Researcher: The binder covers a patch of strands, loops and a stretch of helix on a bacterial ATP-cone domain-containing protein.

The target sequence is: MAINRIIYVRKTDGREERFEARKVFRTCLRAGAKKEEAKKIVSEVIRRIYDGIPTREILKMVLKKLEGISPSIANIYNLKEAMISLGPSGFVFEEFMTQLLLDYDFKTKHHIFISGHCVKHEIDIIADERSGKKRVFMIECKYHNISGIYCGIKEALYTWARFEDCQNFFDAAWLITNTKFSEEVIRYAQCKNMRLLGWRHGEEACLENLIEEQKFYPITILRNLDESTRDKLFEKNIILCKDLIKYDFYSLSRLCGIKKDKAENLIKQANDILI

The starting minibinder is: MRKKLSEEEVERKAEEQFQLLMKRAKEKGIKVGPDLQERAREMWREAFRATTNQGYGREIIRFPVSIGPEDLSEEDQQKILDILQEQFWEEIKK

In silico complex, binder last:
């Protein structure tokens, strides 16, 4: 019967969360696995999980199965981890969001200084809606480089206080993270009419949906991408797989100072993911 | 209830702010091309038309933050925005 129906998994930060087979199933489908393949994978995971299993172990199981089907599907499944790997600082995530929002009918600028009523503020992203209400958003990005970390109430309060000081310039505040929001943040944002976008939280679509809909995959989704090579690509503003495929391996090798065989492999992987 | 400025007043005030921008940009060595000149006038007209009563019963001029497409470097764009924001706060003090 339901001996294993309620299993708690251990997140990286030590928190426990109920295992949800539906999340594994949906993520497999979004990565490109067929329905029957996704069912088989979920069945295998259910047979092998136990109370207190680390989420990293579940990920390993799923990726191994997906890799046997297709390496590109395994890469796409790991999108969440790719978004955690954008770097130790939030700068690349801010650039990523600036570019992503352009595909969703916004005009964006980043790192603009606004003289508020009381003090000067550096705004992470300013986003102008091109249609509809044509609101101007003050966007605060909160990047986490560790899985399982939540955006907490301090970030929401900080964002709101900055927005209040800048109300002459913006119609609304928008807090964006590559991870999740605490329940308090969600309630506070609802109360203040502050917009939120998180990994699986959003108005009409969450960040995961927005990325997958446009195939807006960062280069950190690619296999065998070490930090040195990643940083060389980021220095040249090559953040997305779709940016990477604009180069041949020879030109990429010259531009970024990476070995030709590595450049060729990365471009091949990027092309395979974008199909 | 907020009293709107007449279109004549909007135009006059916007032109004053535009001329001040041109003077200050010239002092900083920044050339403001024809497209940005037109957008600057439009920004000030929009700001003076869109006066709202925000901030607890006080009149607040809503000022746009976007200067649109331009041929300026990011550094020069920020300098122009700094000038515009300085002018905005000066106008509020009147």
């Amino acid at each position: 019967m339901a001996i294993n129906r309620i299993i708690y998994v251990r997140k990286t930060d030590g928190r426990e969360e109920r295992f949800e087979a539906r999340k594994v199933f949906r993520t497999c489908l979004r990565a490109g696995a067929k329905k029957e393949e996704a069912k088989k994978i979920v069945s295998e995971v259910i047979r092998r999980i136990y109370d207190g299993i680390p989420t990293r172990e579940i990920l390993k199981m799923v990726l191994k199965k997906l890799e046997g089907i297709s390496p590109s599907i395994a890469n796409i499944y790991n999108l969440k981890e790719a978004m955690i790997s954008l770097g130790p600082s939030g700068f690349v995530f801010e650039e990523f969001m600036t570019q992503l929002l352009l595909d969703y009918d916004f005009k964006t600028k980043h790192h603009i200084f606004i003289s508020g009523h009381c003090v000067k503020h550096e705004i992470d992203i300013i986003a102008d809606e091109r249609s509809g209400k044509k609101r101007v958003f003050m966007i605060e990005c909160k990047y986490h480089n560790i899985s399982g970390i939540y955006c907490g109430i301090k970030e929401a309060l900080y964002t709101w206080a900055r927005f209040e000081d800048c109300q002459n310039f913006f119609d609304a505040a928008w807090l964006i993270t590559n991870t999740k929001f605490s329940e308090e943040v969600i309630r506070y944002a609802q109360c203040k009419n502050m917009r939120l976008l998180g990994w699986r939280h959003g108005e009409e679509a969450c960040l995961e949906n927005l990325i997958e809909e446009q195939k807006f995959y960062p280069i950190t989704i690619l296999r065998n991408l070490d930090e040195s090579t990643r940083d060389k690509l980021f220095e040249k503003n090559i953040i997305l797989c779709k940016d990477l495929i604009k180069y041949d391996f020879y030109s990429l090798s010259r531009l970024c100072g990476i070995k030709k065989d590595k450049a060729e492999n990365l471009i091949k992987q990027a092309n395979d993911i974008l199909i | 209830m907020r009293k709107k400025l007449s279109e004549e007043e909007v135009e006059r005030k916007a032109e004053e702010q535009f001329q001040l921008l041109m003077k200050r940009a010239k002092e900083k060595g920044i050339k403001v091309g024809p497209d940005l000149q037109e957008r600057a006038r439009e920004m000030w007209r929009e700001a003076f038309r869109a006066t709202t009563n925000q901030g607890y019963g006080r009149e607040i001029i809503r000022f746009p933050v976007s200067i649109g497409p331009e041929d300026l470097s990011e550094e020069d764009q920020q300098k122009i925005l700094d000038i515009l924001q300085e002018q905005f706060w000066e106008e509020i003090k009147k």

What does that surface offer?

Modeller: The target's Ile114, Ile126, Phe169 and Phe170 form a hydrophobic patch, bordered by polar side chains and backbone groups available for hydrogen bonding. The binder lays its third and fourth helices against it. All structures and outcomes here are computed predictions, untested by experiment.

Researcher: The first trial is F88G. Binder Phe88, in the fourth helix, has no consistent target contact. Relative to the parent sequence, our best so far, is the variant tighter or looser?

Modeller: Much looser, by prediction, with no reliable bound pose. Lost contacts don't explain that, but glycine may destabilize the helix and leave a packing gap.

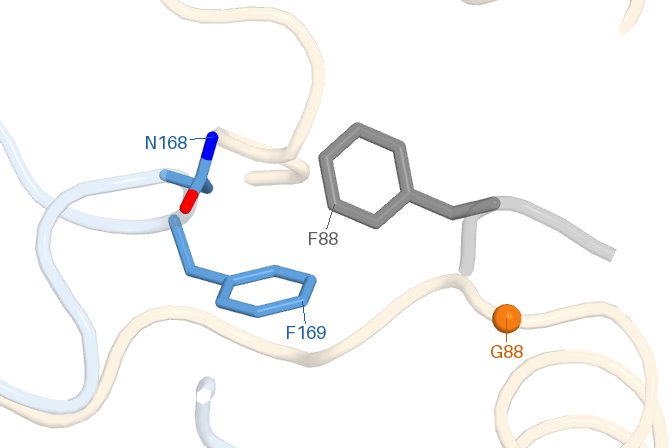
F88G is overlaid on the parent's pose, with the old side chain gray, the new residue orange, and target Asn168 and Phe169 blue. In every panel, a dashed line is a polar contact in that particular model; only those that persist from model to model count as bonds in the text.

Researcher: Binder Val65, in the third helix, nestles against target Ile114, Ile126, Phe169 and Phe170. Does binding survive V65T intact?

Modeller: No, predicted binding weakens sharply, and the binder's placement becomes uncertain. Threonine is about valine's size, so the likely trouble is burying a hydroxyl among nonpolar groups.

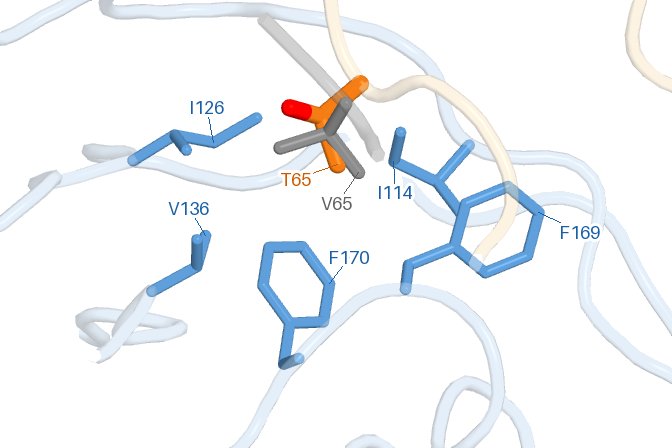
V65T is shown with target Ile114, Ile126, Val136, Phe169 and Phe170.

Researcher: Binder Gly68, in a loop, grazes target Lys107. Binder Trp89, in the fourth helix, hydrogen-bonds to the target's Ser115 backbone and lies against Gly116, His117 and Phe169. Does G68Y+W89Q do anything to binding?

Modeller: Yes, it greatly weakens modelled binding, leaving no dependable pose. Losing the broad indole ring is a plausible cause, though either swap could be responsible.

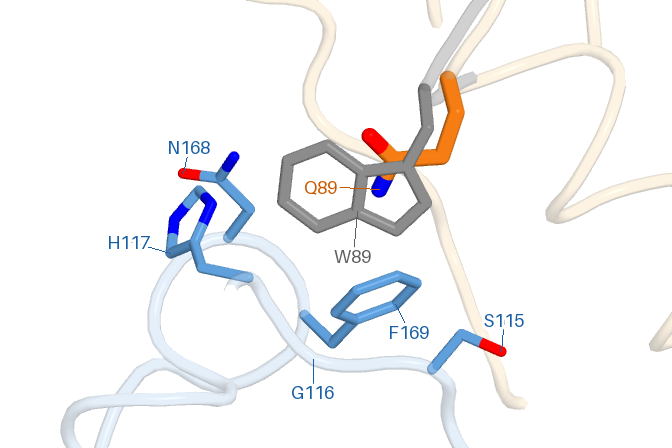
W89Q is shown with target Ser115, Gly116, His117 and Phe169.

Researcher: Binder Arg62, in the third helix, forms a salt bridge with target Asp171, leans on Asn168, and hydrogen-bonds to the backbones of Asn168 and Phe170. Would R62Y be an upgrade?

Modeller: No, a large predicted downgrade, with no convincing complex. Tyrosine lacks arginine's charge and multiple hydrogen-bond donors, on which this parent's pose probably relies.

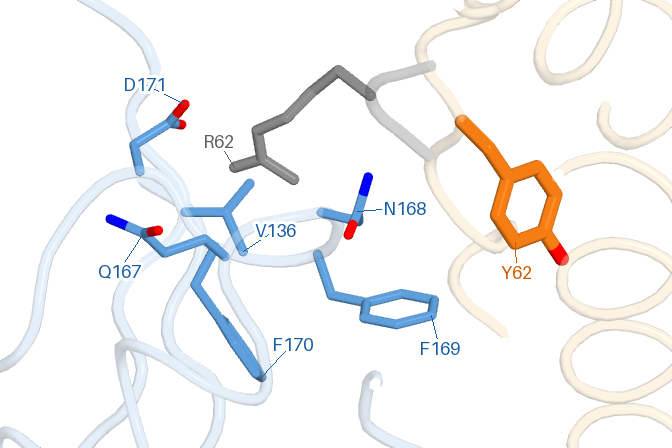
R62Y is overlaid on the parent's pose beside target Asn168, Phe170 and Asp171.

Researcher: R62S+D82A replaces that same arginine along with binder Asp82, which brushes target Lys120 from the fourth helix. Would you keep it or drop it?

Modeller: Drop it; computed binding suffers badly, and no clear pose emerges. I suspect the lost arginine contacts, but this trial cannot separate the swaps.

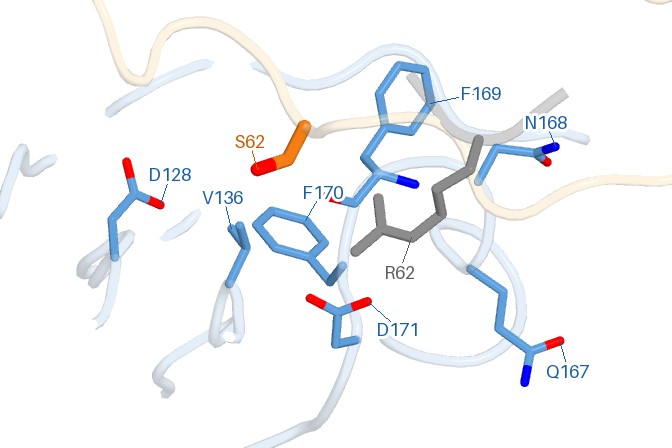
R62S is overlaid on the parent's pose near target Asp128, Asn168 and Asp171.

Researcher: R62T+G68Y changes the binder's arginine and its loop glycine near target Lys107. Tighter or looser?

Modeller: Far looser in the prediction, without a trustworthy placement. Threonine probably cannot reach the arginine's partners, and tyrosine may strain the loop, but their shares are unknown.

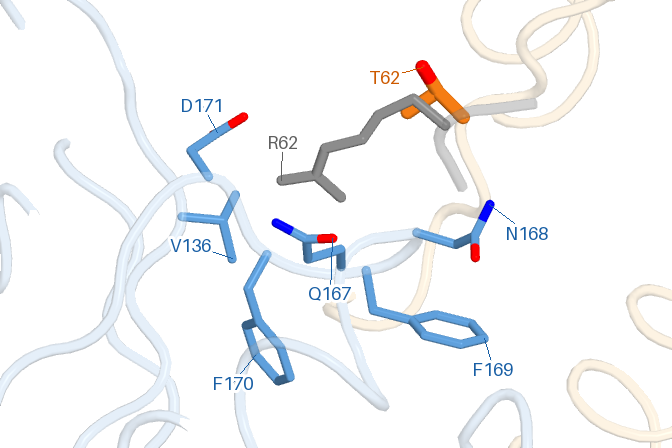
R62T is overlaid on the parent's pose near target Asn168, Phe170 and Asp171.

Researcher: Take R62S alone, removing just the side chain that bridges to target Asp171. Is that a tighter or looser binder than the parent sequence?

Modeller: It is predicted to be much looser, again with no settled pose. With everything else unchanged, serine apparently cannot make up for the arginine's polar network.

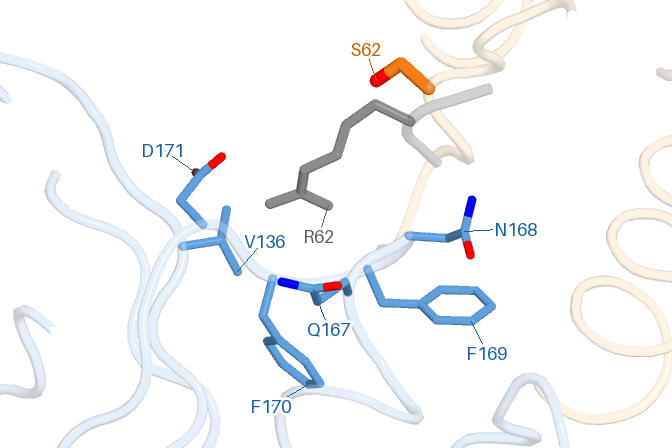
R62S is overlaid on the parent's pose beside target Asn168, Phe170 and Asp171.

Researcher: W89Y puts a different aromatic where the binder's tryptophan meets target Ser115, Gly116, His117 and Phe169. Does binding survive intact?

Modeller: No, expected binding falls steeply, and the docking is unreliable. Tyrosine is smaller and holds its hydrogen-bond donor elsewhere, so it may fit this site poorly.

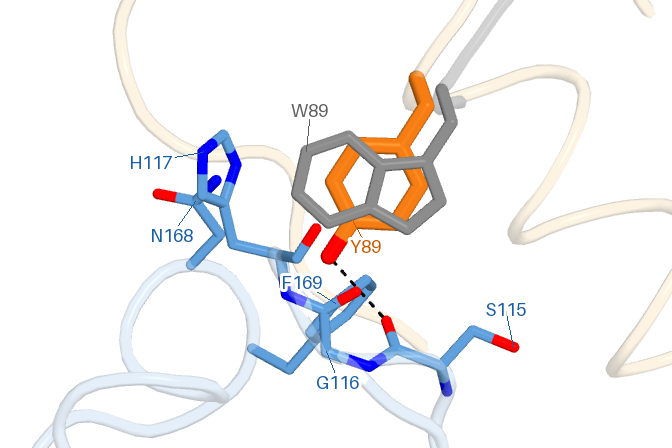
W89Y is shown with target Ser115, Gly116, His117 and Phe169.

Researcher: Binder Gln78, in the fourth helix, rests on target Phe113 and hydrogen-bonds to its backbone, while binder Phe88 has no regular partner. Does Q78N+F88V affect binding at all?

Modeller: Yes, it weakens predicted binding severely, leaving no credible pose. The shorter asparagine may miss the backbone, and valine is a poor helix former. Either could account for it.

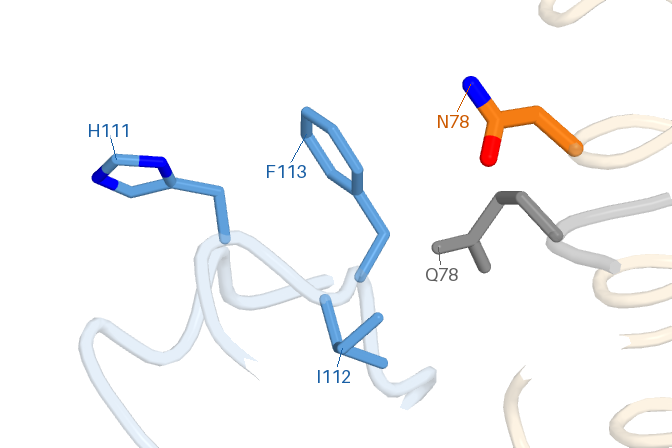
Q78N is shown with target His111, Ile112 and Phe113.

Researcher: Binder Gln85, in the fourth helix, touches target Ile114 and Phe169 and hydrogen-bonds to the Ser115 backbone. Suppose someone swaps in Q85H. Is that an upgrade?

Modeller: No, more of a wash in the prediction, so the starting design remains the parent sequence. His85 keeps both packing partners without the hydrogen bond, and binder Ile60 loses touch with target Asn168. That bond seems dispensable when a modest polar side chain preserves the packing.

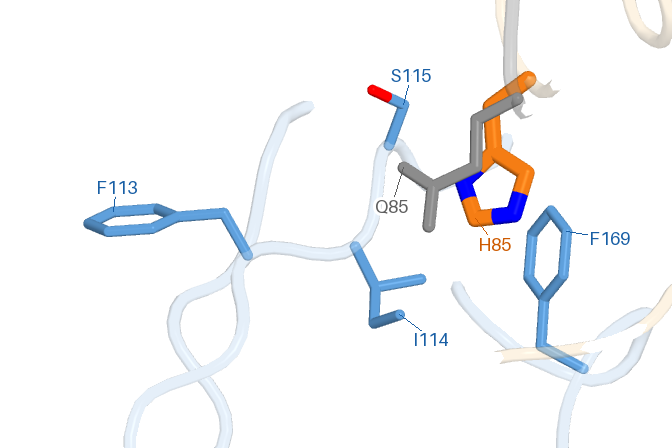
Q85H is shown with target Phe113, Ile114, Ser115 and Phe169.

Researcher: D35S+R62S changes binder Asp35, in the second helix with no lasting target contact, and the arginine paired with target Asp171. Keep it or drop it?

Modeller: Keep it; predicted binding improves greatly, and this becomes the parent sequence. The pose shifts, and Ser62 hydrogen-bonds to target Asp128. Binder Arg58 takes over the salt bridge to target Asp171, while binder Gln54 and Ile61 meet target Asn168 and Phe169, respectively. Binder Ile60, Ile61 and Phe63 give up their earlier links to Asn168.

Since R62S alone fares badly, D35S makes the difference in this background, though no direct contact explains how. Its effect alone is unknown.

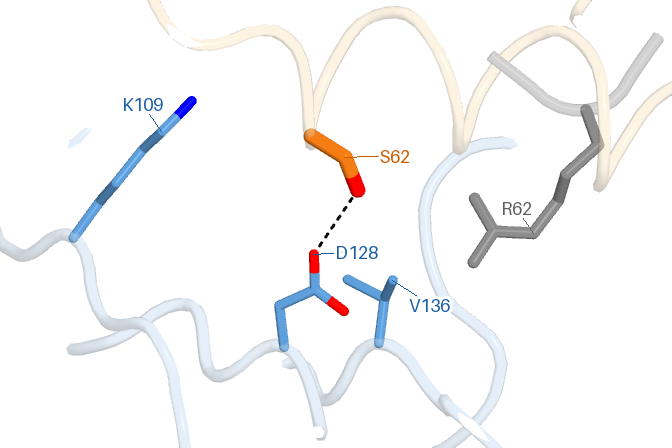
R62S is shown with the old binder overlaid on the new pose, near target Lys109, Asp128 and Val136.

Researcher: Binder Arg58, in the third helix, now pairs with target Asp171 and hydrogen-bonds to the Lys134 backbone. Binder Phe88 now sits against target Asn168 and Phe169. Tighter or looser after R58S+F88I?

Modeller: Much looser, as modelled, with no well-defined complex. Losing the salt bridge, the aromatic packing or both could be the cause.

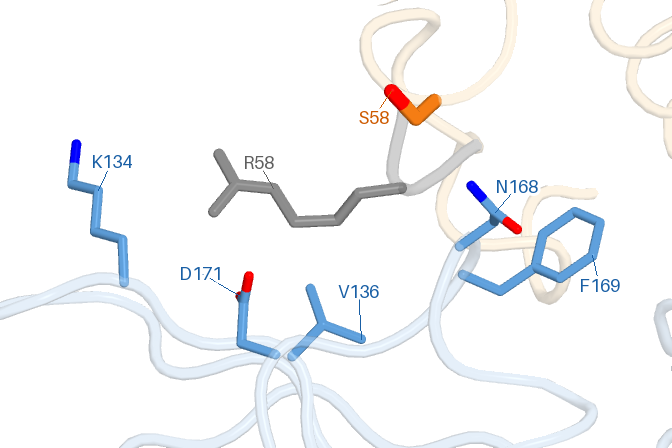
R58S is overlaid on the parent's pose near target Lys134, Asn168 and Asp171.

Researcher: In this pose, binder Gln85 hydrogen-bonds to the target's Phe113 and Ser115 backbones and contacts Ile114 and Phe169. Is Q85F tighter or looser than the parent sequence?

Modeller: Far looser by prediction, and the binder cannot be placed reliably. Histidine is tolerated in the earlier parent, so phenylalanine may be too bulky or too nonpolar beside those backbone groups.

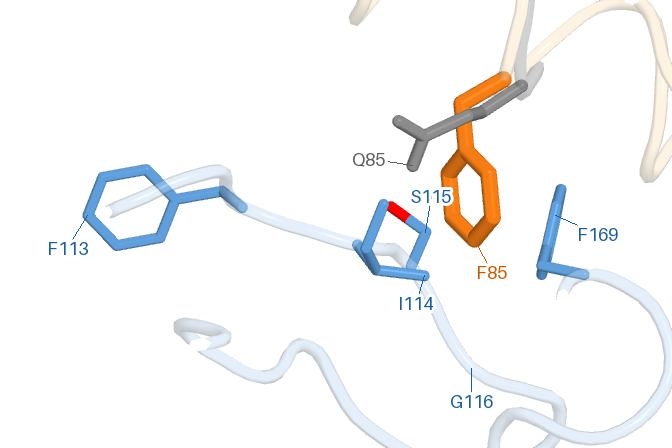
Q85F is overlaid on the parent's pose beside target Phe113, Ile114, Ser115 and Phe169.

Researcher: Binder Glu86, in the fourth helix, makes no persistent target contact. Does binding survive E86S intact?

Modeller: No, computed binding drops heavily, with no secure pose. The contacts offer no explanation; serine might make the helix less stable.

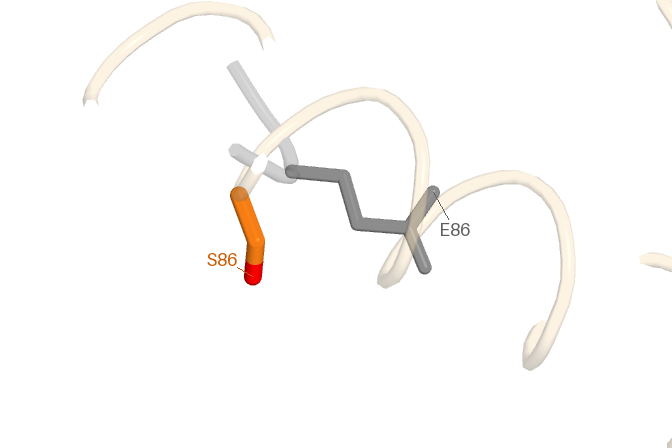
E86S is shown with no target residue near enough to draw.

Researcher: Binder Pro64, in the third helix, also lacks a stable target contact. Does P64F do anything to binding?

Modeller: Yes, it strengthens predicted binding greatly and joins the parent sequence. Phe64 lies against target Lys109 and Ile112. Binder Gln54 gains a hydrogen bond to target Asp171, and binder Ile61 and Val65 reach target Val136 and Thr108, respectively, while binder Gln85 loses its bond to target Phe113. The ring probably covers nonpolar strand surface, and removing proline may also help the helix.

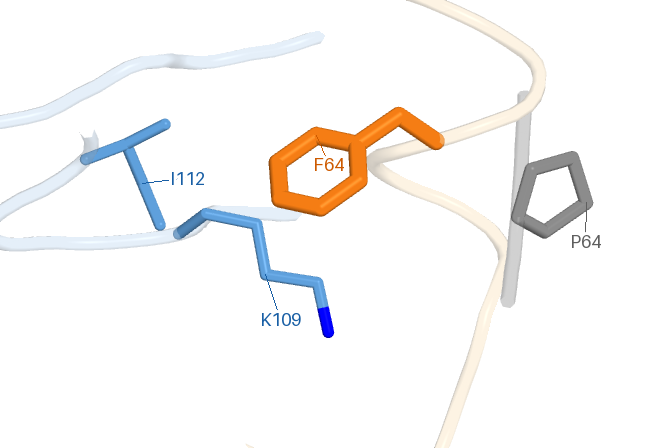
P64F is shown with the old binder overlaid on the new pose, beside target Lys109 and Ile112.

Researcher: F64S+Q85D replaces that new ring and the binder glutamine that contacts target Ile114, Ser115 and Phe169. Would that be an upgrade?

Modeller: No, a major downgrade in predicted binding, with the pose left unresolved. Serine would give up the ring's packing, and aspartate may bury a charge, but neither effect is isolated.

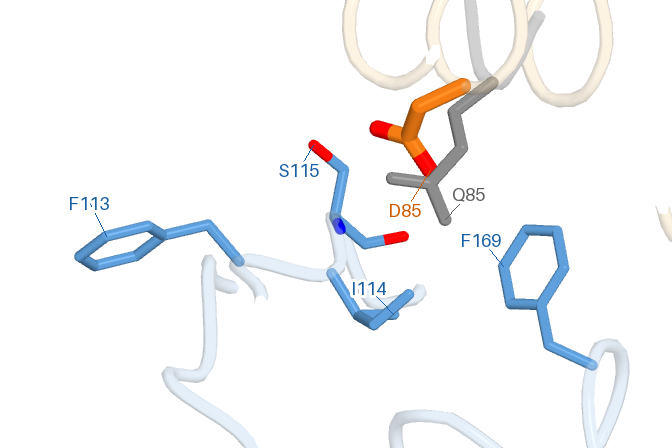
Q85D is overlaid on the parent's pose near target Phe113, Ile114, Ser115 and Phe169.

Researcher: Binder Ile61, in the third helix, touches target Val136 and Phe169. Binder Trp89 still bonds to target Ser115 and covers Gly116, His117 and Phe169. Would you keep I61M+W89F or drop it?

Modeller: Either way; predicted binding hardly shifts, so the parent sequence stays. Met61 adds contacts with target Ile114, Ile126 and Phe170. Phe89 meets target Ser115, His117 and Phe169 without the hydrogen bond, and binder Arg58 gains a backbone bond to target Asn168. Gains may offset losses, or both swaps may be neutral.

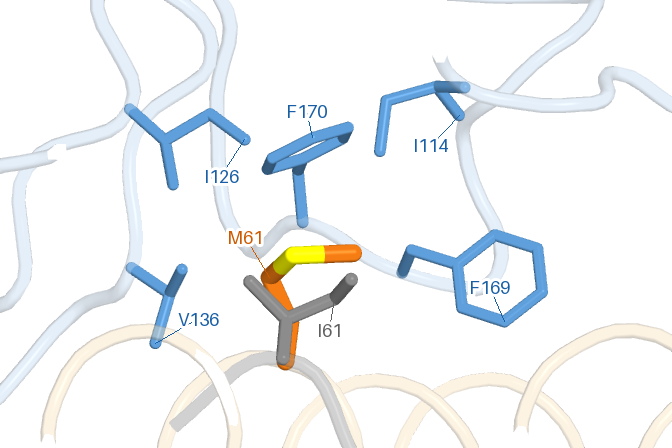
I61M is shown with target Ile114, Ile126, Val136, Phe169 and Phe170.

Researcher: Which design comes out best overall?

Modeller: The one carrying D35S+R62S+P64F, predicted to bind far better than the start, with a confidently modelled interface.

Its sequence is: MRKKLSEEEVERKAEEQFQLLMKRAKEKGIKVGPSLQERAREMWREAFRATTNQGYGREIISFFVSIGPEDLSEEDQQKILDILQEQFWEEIKK

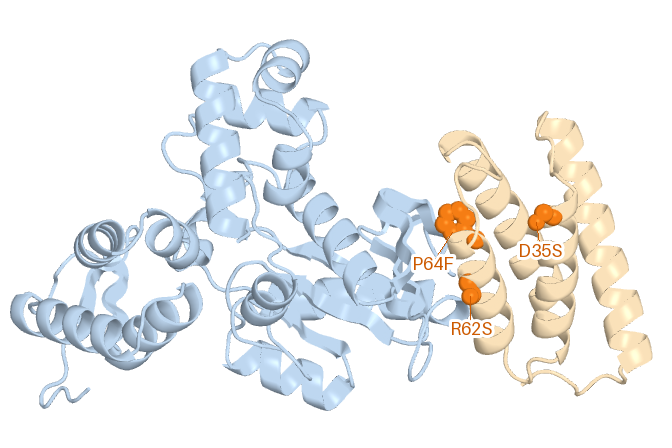
The final complex is shown with the target pale blue, the binder pale orange, and the side chains changed by D35S+R62S+P64F as orange spheres.

Researcher: So what does this target want from a binder?

Modeller: The predictions favor nonpolar side chains at binder positions 61, 64 and 65, against the target's strands and Phe169. They also favor an arginine paired with target Asp171, supplied in the final pose by binder Arg58 with Gln54 alongside. Binder Ser62 bonds to target Asp128, but is favored only together with Ser35.

On the binder's fourth helix, they favor Gln78 against the backbone of target Phe113, glutamine or perhaps histidine at 85, and aromatic rings at 88 and 89 around target Phe169. Tryptophan suits 89, and phenylalanine is tolerated there alongside Met61.

They disfavor threonine at binder position 65, phenylalanine at 85, tyrosine at 89, and removing the partner of target Asp171 without a replacement. They also warn against serine at binder position 86 and glycine at 88, since even a residue with no apparent target contact may support the helix that does the binding.